# Reading a nanobody's interface with a lysozyme inhibitor protein

The target is a C-type lysozyme inhibitor domain-containing protein from the bacterium Dyella. Proteins of this kind help bacteria withstand lysozyme, an enzyme that attacks their cell walls. The binder is a nanobody, a single antibody domain that reaches its target mainly through three loops, CDR1 to CDR3.

Target sequence: MRPCLRPLLRIAVFGLTALPPAAALAETQYLQPIPVDGSSARDYQCQGGKSLQVSYFNQRDGQSFAILTVGNKRLLFVDTVAASGVKYMAGRYTWWTKGERGDLYDALAGPNAAPMLSACMARATK

Starting nanobody sequence: QVQLQESGGGLVQPGGSLRLSCAASGDTSDILVMGWYRQSPGKQRELVATILITGNIIHVYSVKGRFTISRENAKNAWYLQMNSLKPEDTGVYYCHAISESTPDSWGQGTQVTVSS

The predicted pose of the binder on its target:
Amino acid sequence: MRPCLRPLLRIAVFGLTALPPAAALAETQYLQPIPVDGSSARDYQCQGGKSLQVSYFNQRDGQSFAILTVGNKRLLFVDTVAASGVKYMAGRYTWWTKGERGDLYDALAGPNAAPMLSACMARATK
Amino acid sequence: QVQLQESGGGLVQPGGSLRLSCAASGDTSDILVMGWYRQSPGKQRELVATILITGNIIHVYSVKGRFTISRENAKNAWYLQMNSLKPEDTGVYYCHAISESTPDSWGQGTQVTVSS
């Protein structure tokens, strides 16, 4: 158990007192990764055979950012509050992630329009 | 297209300081992210610090309080002030830019060696 707050990591029990649960294993929260300062890139496979790479820039105590291509330009998206997942916004566009899934929306397409990129699933990082 | 050139690396003793400079040329008007990465022997290249076009600055935990990234728009340049250097800061330091319209730009790297 990690007392501190926002762990990433482990184990109590049953027959193994010599295995510390937390320090040896990153306790990955399946649905809510702990933000850390840094950058990462994720590759996504979307419906329709489309693909997308997103570069994330994260801060423990501040804004997070995503950079992804829309059309023929990369845009800088800034995170905002969402009821679920993380919304990253750049003008009329929203990249909305929930766990390993993301969808790209264009507000000018109207409220009933399908996402521009739909059901994008993050590929394994290997 | 943006071309990047680093300078300012060298050999320094633990506790010392260096200032790295990255000069950008070409079309710098569409740069979204400016930054510094480093690669220690046998390791992957890792982020050190970055400035986004929004003005936000990110330093990774291992350099917070010791390194400061800054930019000088009039010269199309970024800097990394490195203070309180430790042997684990040894590596090749690369400047980096992400642009709207072109692939990422990388410099050729400058060696920083921290040893007594």

Residues are numbered sequentially along each chain as shown, not by an antibody scheme. Structures and outcomes alike are computed, not measured: each mutant is modelled with the target, and its predicted interface is judged. Whether any of these designs really binds is unknown.

The target's site combines two characters. F57, F65, I67, L75 and L76 offer nonpolar surface, while K73 and R74 carry positive charge. D37, at one edge, is negative.

The starting nanobody addresses both. Its L32, V33, L52, I58 and I98 lie against the nonpolar part. Its E100 forms a salt bridge with the target's K73, and its D104 forms one with R74. The backbones of binder residues S99, E100 and T102 also hydrogen-bond to R74. This design is the first incumbent, and each mutant below is compared with the incumbent of its moment.

## S99->D

Position 99 is in CDR3. What happens when its small, neutral serine becomes a negatively charged aspartate?

The mutant comes out ahead in the prediction and becomes the incumbent. The backbone hydrogen bond from position 99 to the target's R74 is present before and after, so the difference lies elsewhere. Probably the new negative charge suits the positive arginine. Nearby, the binder's L32 now also touches L75, and I98 touches R74.

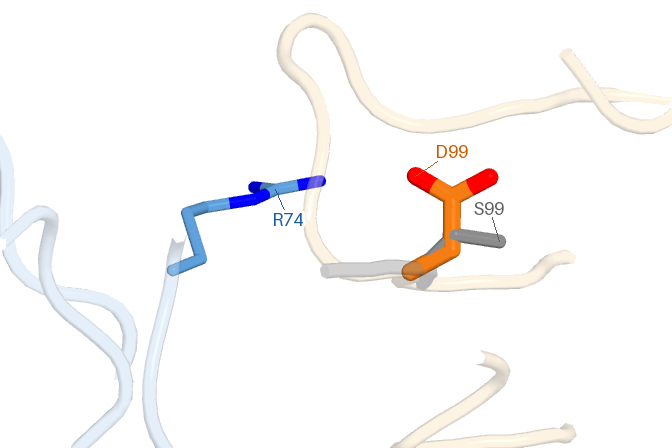
Close-up of S99->D with the target's R74; the old side chain is gray, the new one orange and the target's residues blue. Here and below, any dashes link polar atoms that lie close in one sampled model; a bond that most other predictions lack is treated as absent in the text.

## S101->L

Two residues along CDR3, can a small polar serine give way to a bulky, nonpolar leucine?

This mutant falls far behind in the prediction, and the D99 design remains the incumbent. There, the backbone of S101 hydrogen-bonds to the target's R74. With leucine, the model finds no placement it trusts, so there are no new contacts to compare. A likely reason is that the larger side chain is hard to accommodate here.

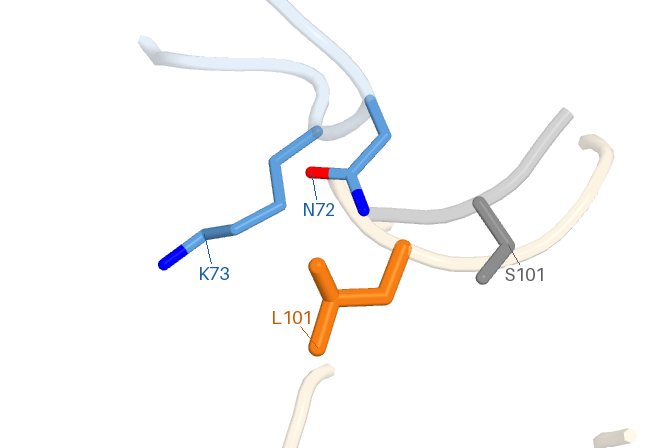
Close-up of S101->L, the mutant laid onto the earlier design's pose, with the target's N72 and K73.

## I58->L

In CDR2, isoleucine and leucine have the same atoms, branched differently. Does the swap at position 58 matter?

It does: the mutant comes out behind, though not by the widest of margins, and the incumbent stays. I58 lies against the target's F57 and Q59. L58 keeps both and adds D37 and N58, while the neighboring L52 loses its contact with F57. More contacts at one position do not mean a better interface; the changed branching may disturb the fit next door.

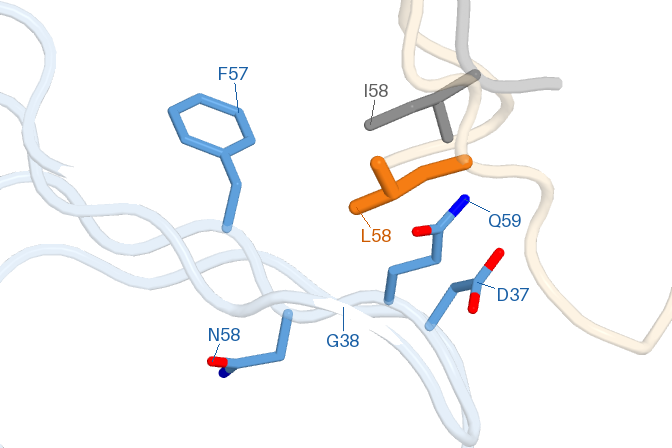
Close-up of I58->L with the target's D37, G38, F57, N58 and Q59.

## D104->S

Near the end of CDR3, aspartate 104 becomes serine, which is smaller and uncharged. Is the negative charge needed?

The prediction puts this mutant far behind, so the incumbent keeps its aspartate. D104 makes a salt bridge with the target's R74, which serine cannot form. The model no longer commits to a pose, and losing that charge pairing is the plausible cause.

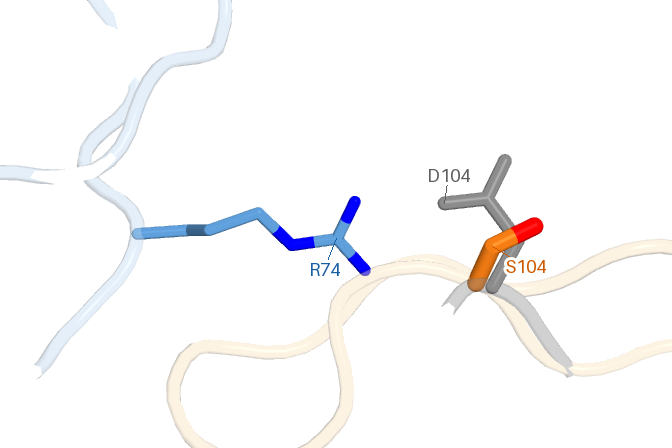
Close-up of D104->S, the mutant laid onto the earlier design's pose, with the target's R74.

## I58->K

Back at position 58, the replacement is now lysine, long and positively charged. Could it do the work of isoleucine?

Not in the prediction, where it comes out far behind and is not carried forward. I58 offers a nonpolar surface to the target's F57 and also touches Q59. For K58 the modelled placement is too uncertain to read. Lysine's charge is probably a poor match for the aromatic ring that isoleucine covers.

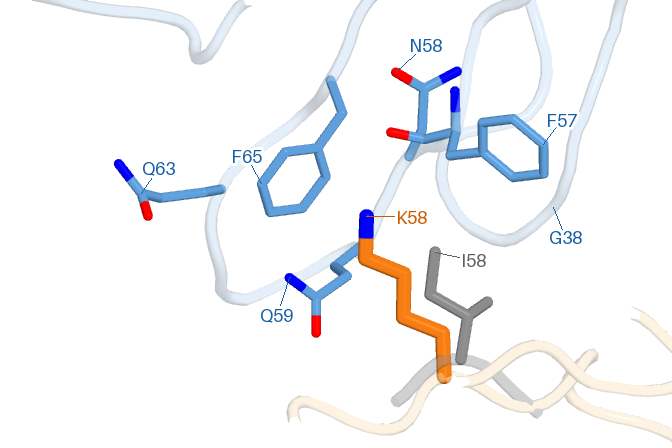
Close-up of I58->K, the mutant laid onto the earlier design's pose, with the target's G38, F57, N58, Q59, Q63 and F65.

## I53->K

Position 53, also in CDR2, receives the same change, isoleucine to lysine. Is it more tolerant than position 58?

The mutant again comes out far behind, and the incumbent is unchanged. I53 has only a slight contact with the target's L76, so lost contact alone hardly accounts for so large a drop. With no dependable pose for K53, the cause stays open; one possibility is that another positive charge is unwelcome on a surface that already presents K73 and R74.

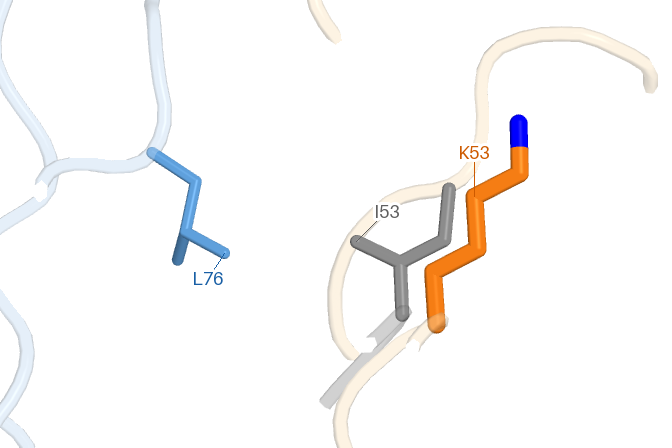
Close-up of I53->K, the mutant laid onto the earlier design's pose, with the target's L76.

## L32->M

In CDR1, leucine 32 becomes methionine, which is also nonpolar but longer and unbranched. Is being nonpolar enough?

Apparently not: this mutant lands far behind in the prediction, and L32 stays. In the incumbent, L32 rests against the target's R74 and L75. The model gives no reliable position for M32, and the contacts do not say why so mild a replacement costs so much. Side-chain shape is the likeliest difference.

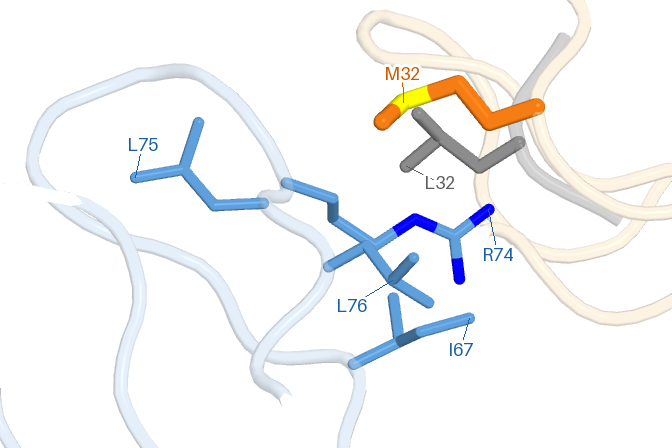
Close-up of L32->M, the mutant laid onto the earlier design's pose, with the target's I67, R74, L75 and L76.

## D99->G

The incumbent's aspartate 99 is now exchanged for glycine, which has no side chain beyond a hydrogen. How much does the position depend on its side chain?

A great deal, it seems, for the mutant comes out far behind and D99 is retained. The backbone hydrogen bond to the target's R74 survives, so it cannot explain the drop. Binder residues T50 and L52 lose F57, and I98 loses R74. There are gains too: L32 reaches I67, L52 reaches L76 and Y61 reaches R60. Removing both the charge and the side chain beside R74 is the probable cost.

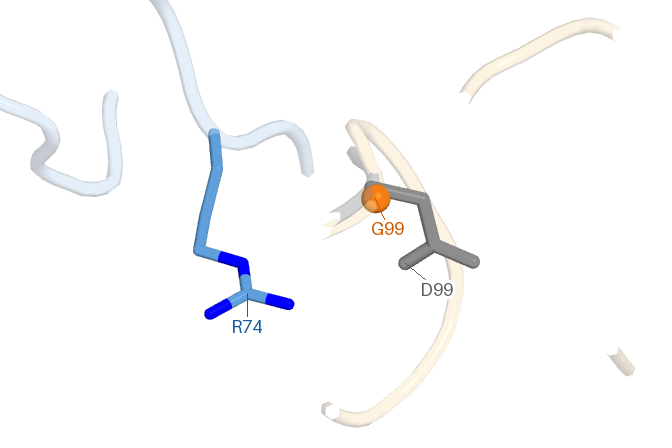
Close-up of D99->G with the target's R74.

## V33->M

Valine 33, in CDR1, is compact and nonpolar. Does the longer, still nonpolar methionine serve as well?

The prediction places the mutant far behind, and the incumbent holds. V33 sits against the target's F57 and I67. No trustworthy pose emerges for M33, perhaps because the longer side chain has too little room there.

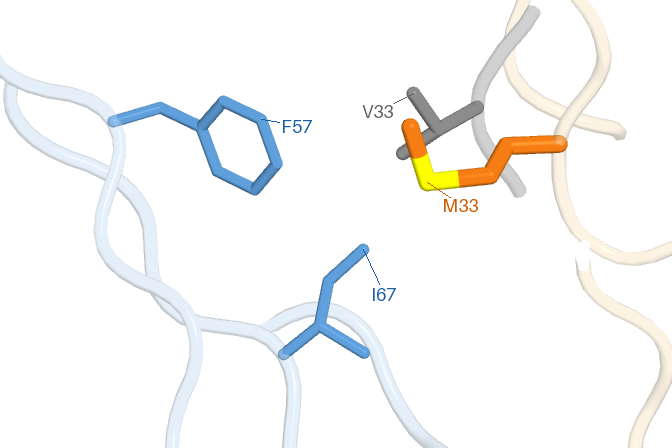
Close-up of V33->M with the target's F57 and I67.

## L32->G

Position 32 returns, this time losing its side chain altogether as leucine becomes glycine. What is left without it?

Too little, by this prediction: the mutant is far behind and the incumbent continues. Glycine has nothing with which to replace leucine's nonpolar contact with the target's L75 and R74, and the modelled interface is no longer dependable. That missing surface is a reasonable explanation.

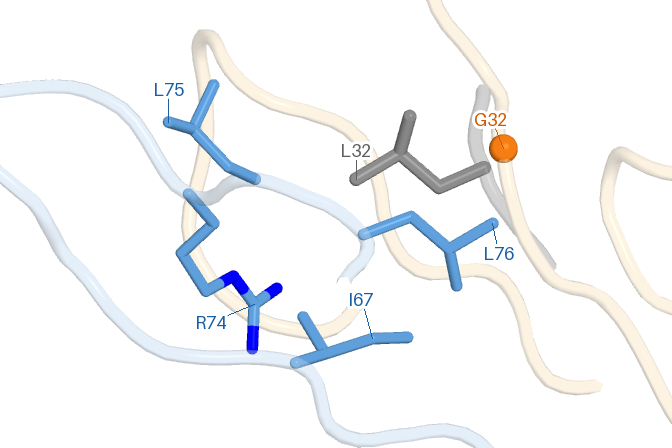
Close-up of L32->G, the mutant laid onto the earlier design's pose, with the target's I67, R74, L75 and L76.

## D104->E

Glutamate carries the same negative charge as aspartate on a side chain one carbon longer. Can it stand in at position 104?

It comes out far behind in the prediction, so D104 remains. The incumbent's salt bridge to the target's R74 might be expected to survive, yet the model reaches no firm pose with E104. Since the charge is kept, the extra length is the natural suspect.

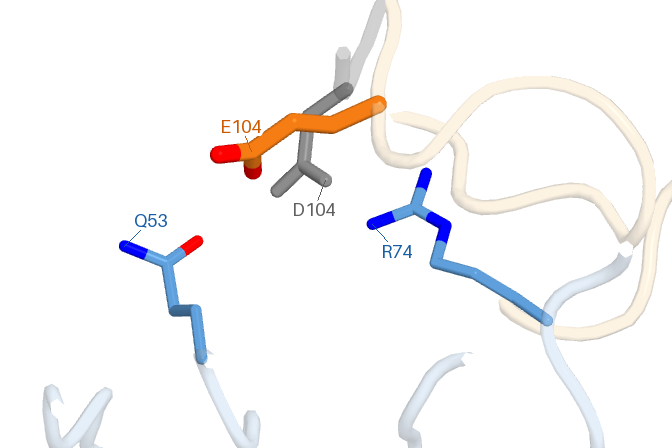
Close-up of D104->E, the mutant laid onto the earlier design's pose, with the target's Q53 and R74.

## D104->N

Asparagine poses the opposite test: nearly aspartate's size and shape, but neutral. Will size alone do?

This mutant too is far behind, and the incumbent stands. D104's salt bridge with the target's R74 needs a charge that asparagine lacks, and the pose becomes unreliable. Read beside the glutamate result, this suggests that charge and length both count.

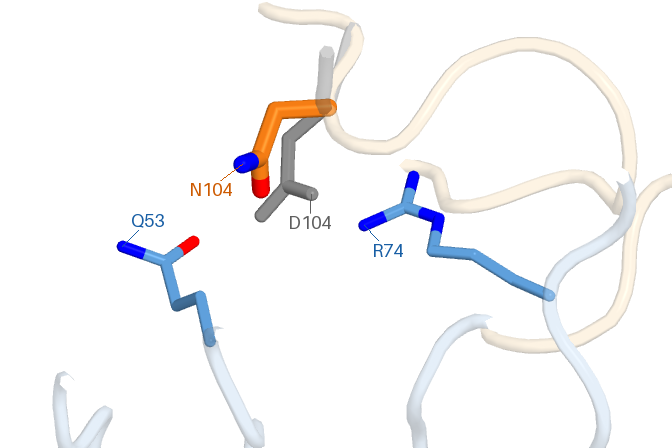
Close-up of D104->N, the mutant laid onto the earlier design's pose, with the target's Q53 and R74.

## L52->F

In CDR2, leucine 52 becomes phenylalanine, larger and aromatic. Does the extra bulk help or hinder?

The mutant comes out ahead in the prediction and becomes the new incumbent, carrying both D99 and F52. L52 touches the target's F57 and F65; F52 keeps both and adds L76. Around it, I58 gains F65, and Y61 gains R60 and a backbone hydrogen bond to D37, while T50 gives up F57. The broad aromatic ring probably covers more of this nonpolar surface.

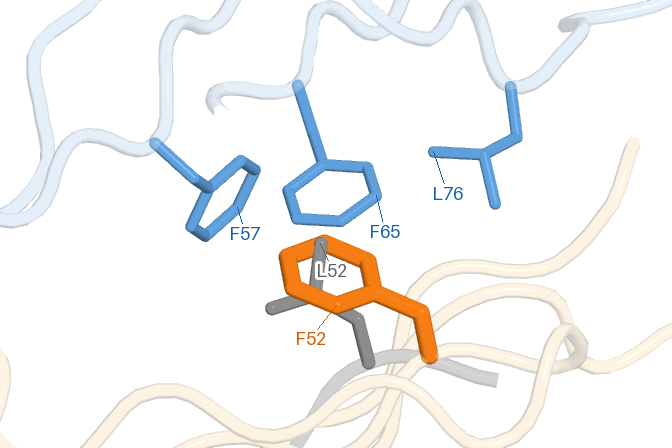
Close-up of L52->F with the target's F57, F65 and L76.

## I98->T

Threonine is branched like isoleucine, but smaller and partly polar. Is it an adequate replacement at position 98 in CDR3?

The mutant comes out far behind, and I98 stays in the incumbent. I98 touches the target's F57, I67 and R74, whereas T98 yields no pose worth reading. Threonine's hydroxyl group and smaller nonpolar surface are likely a weaker match for F57 and I67.

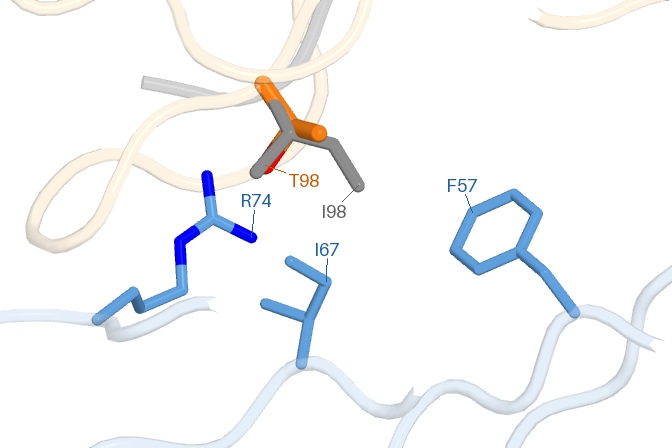
Close-up of I98->T, the mutant laid onto the earlier design's pose, with the target's F57, I67 and R74.

## D104->S, on the F52 background

Serine is tried once more at position 104, now with phenylalanine at 52. Does the altered CDR2 make the aspartate dispensable?

It does not: the mutant is again far behind in the prediction, and the incumbent is kept. D104 still pairs with the target's R74, serine still cannot, and the pose is again unsettled. The loss of charge remains the simplest explanation.

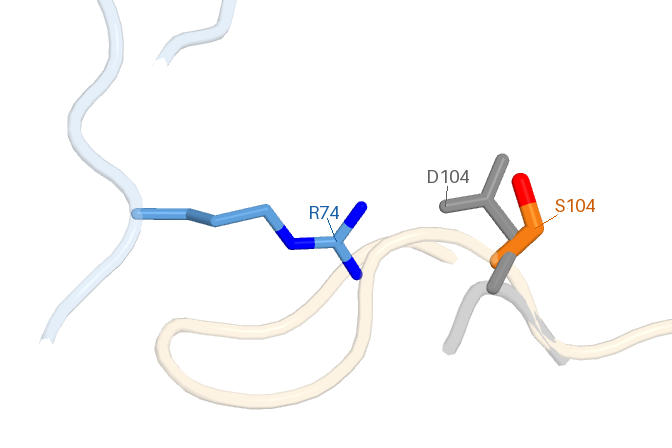
Close-up of D104->S, the mutant laid onto the earlier design's pose, with the target's R74.

## The final design

The overall best is the starting nanobody with S99->D + L52->F. It comes out far ahead of the start in the prediction, and its modelled interface is a confident one.

Final nanobody sequence: QVQLQESGGGLVQPGGSLRLSCAASGDTSDILVMGWYRQSPGKQRELVATIFITGNIIHVYSVKGRFTISRENAKNAWYLQMNSLKPEDTGVYYCHAIDESTPDSWGQGTQVTVSS

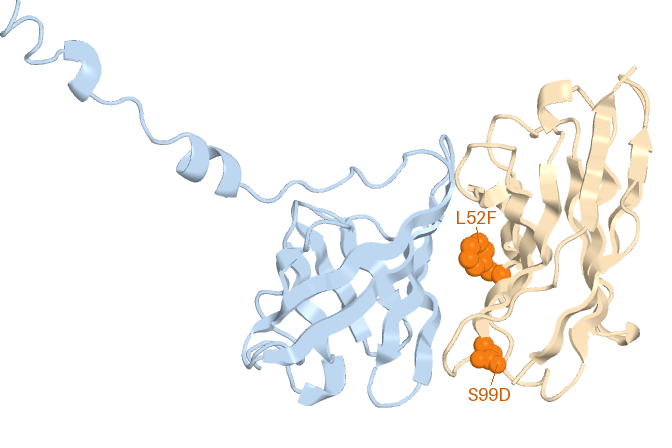
The whole final complex, with the target in pale blue, the binder in pale orange and the side chains that differ from the start as orange spheres.

## What this target wants from a binder

The predictions favor a binder that treats the site as two neighboring surfaces. Against the target's F57, F65, I67, L75 and L76, they favor well-fitted nonpolar side chains: leucine at 32, valine at 33, phenylalanine at 52, and isoleucine at 58 and 98. Being nonpolar is not sufficient, since methionine fails at 32 and 33 and even leucine falls behind at 58. Position 52 is where added aromatic bulk helps.

Against R74, they favor negative charge. Aspartate is preferred to serine, glutamate and asparagine at 104, and to serine and glycine at 99. E100, paired with K73, fits the same pattern, but it is never varied, so its importance is untested.

What the predictions advise against is lysine at 53 or 58, glycine at 32 or 99, threonine at 98 and leucine at 101. The reasons are less certain than the outcomes, especially at 32 and 53, where the contacts leave much unexplained.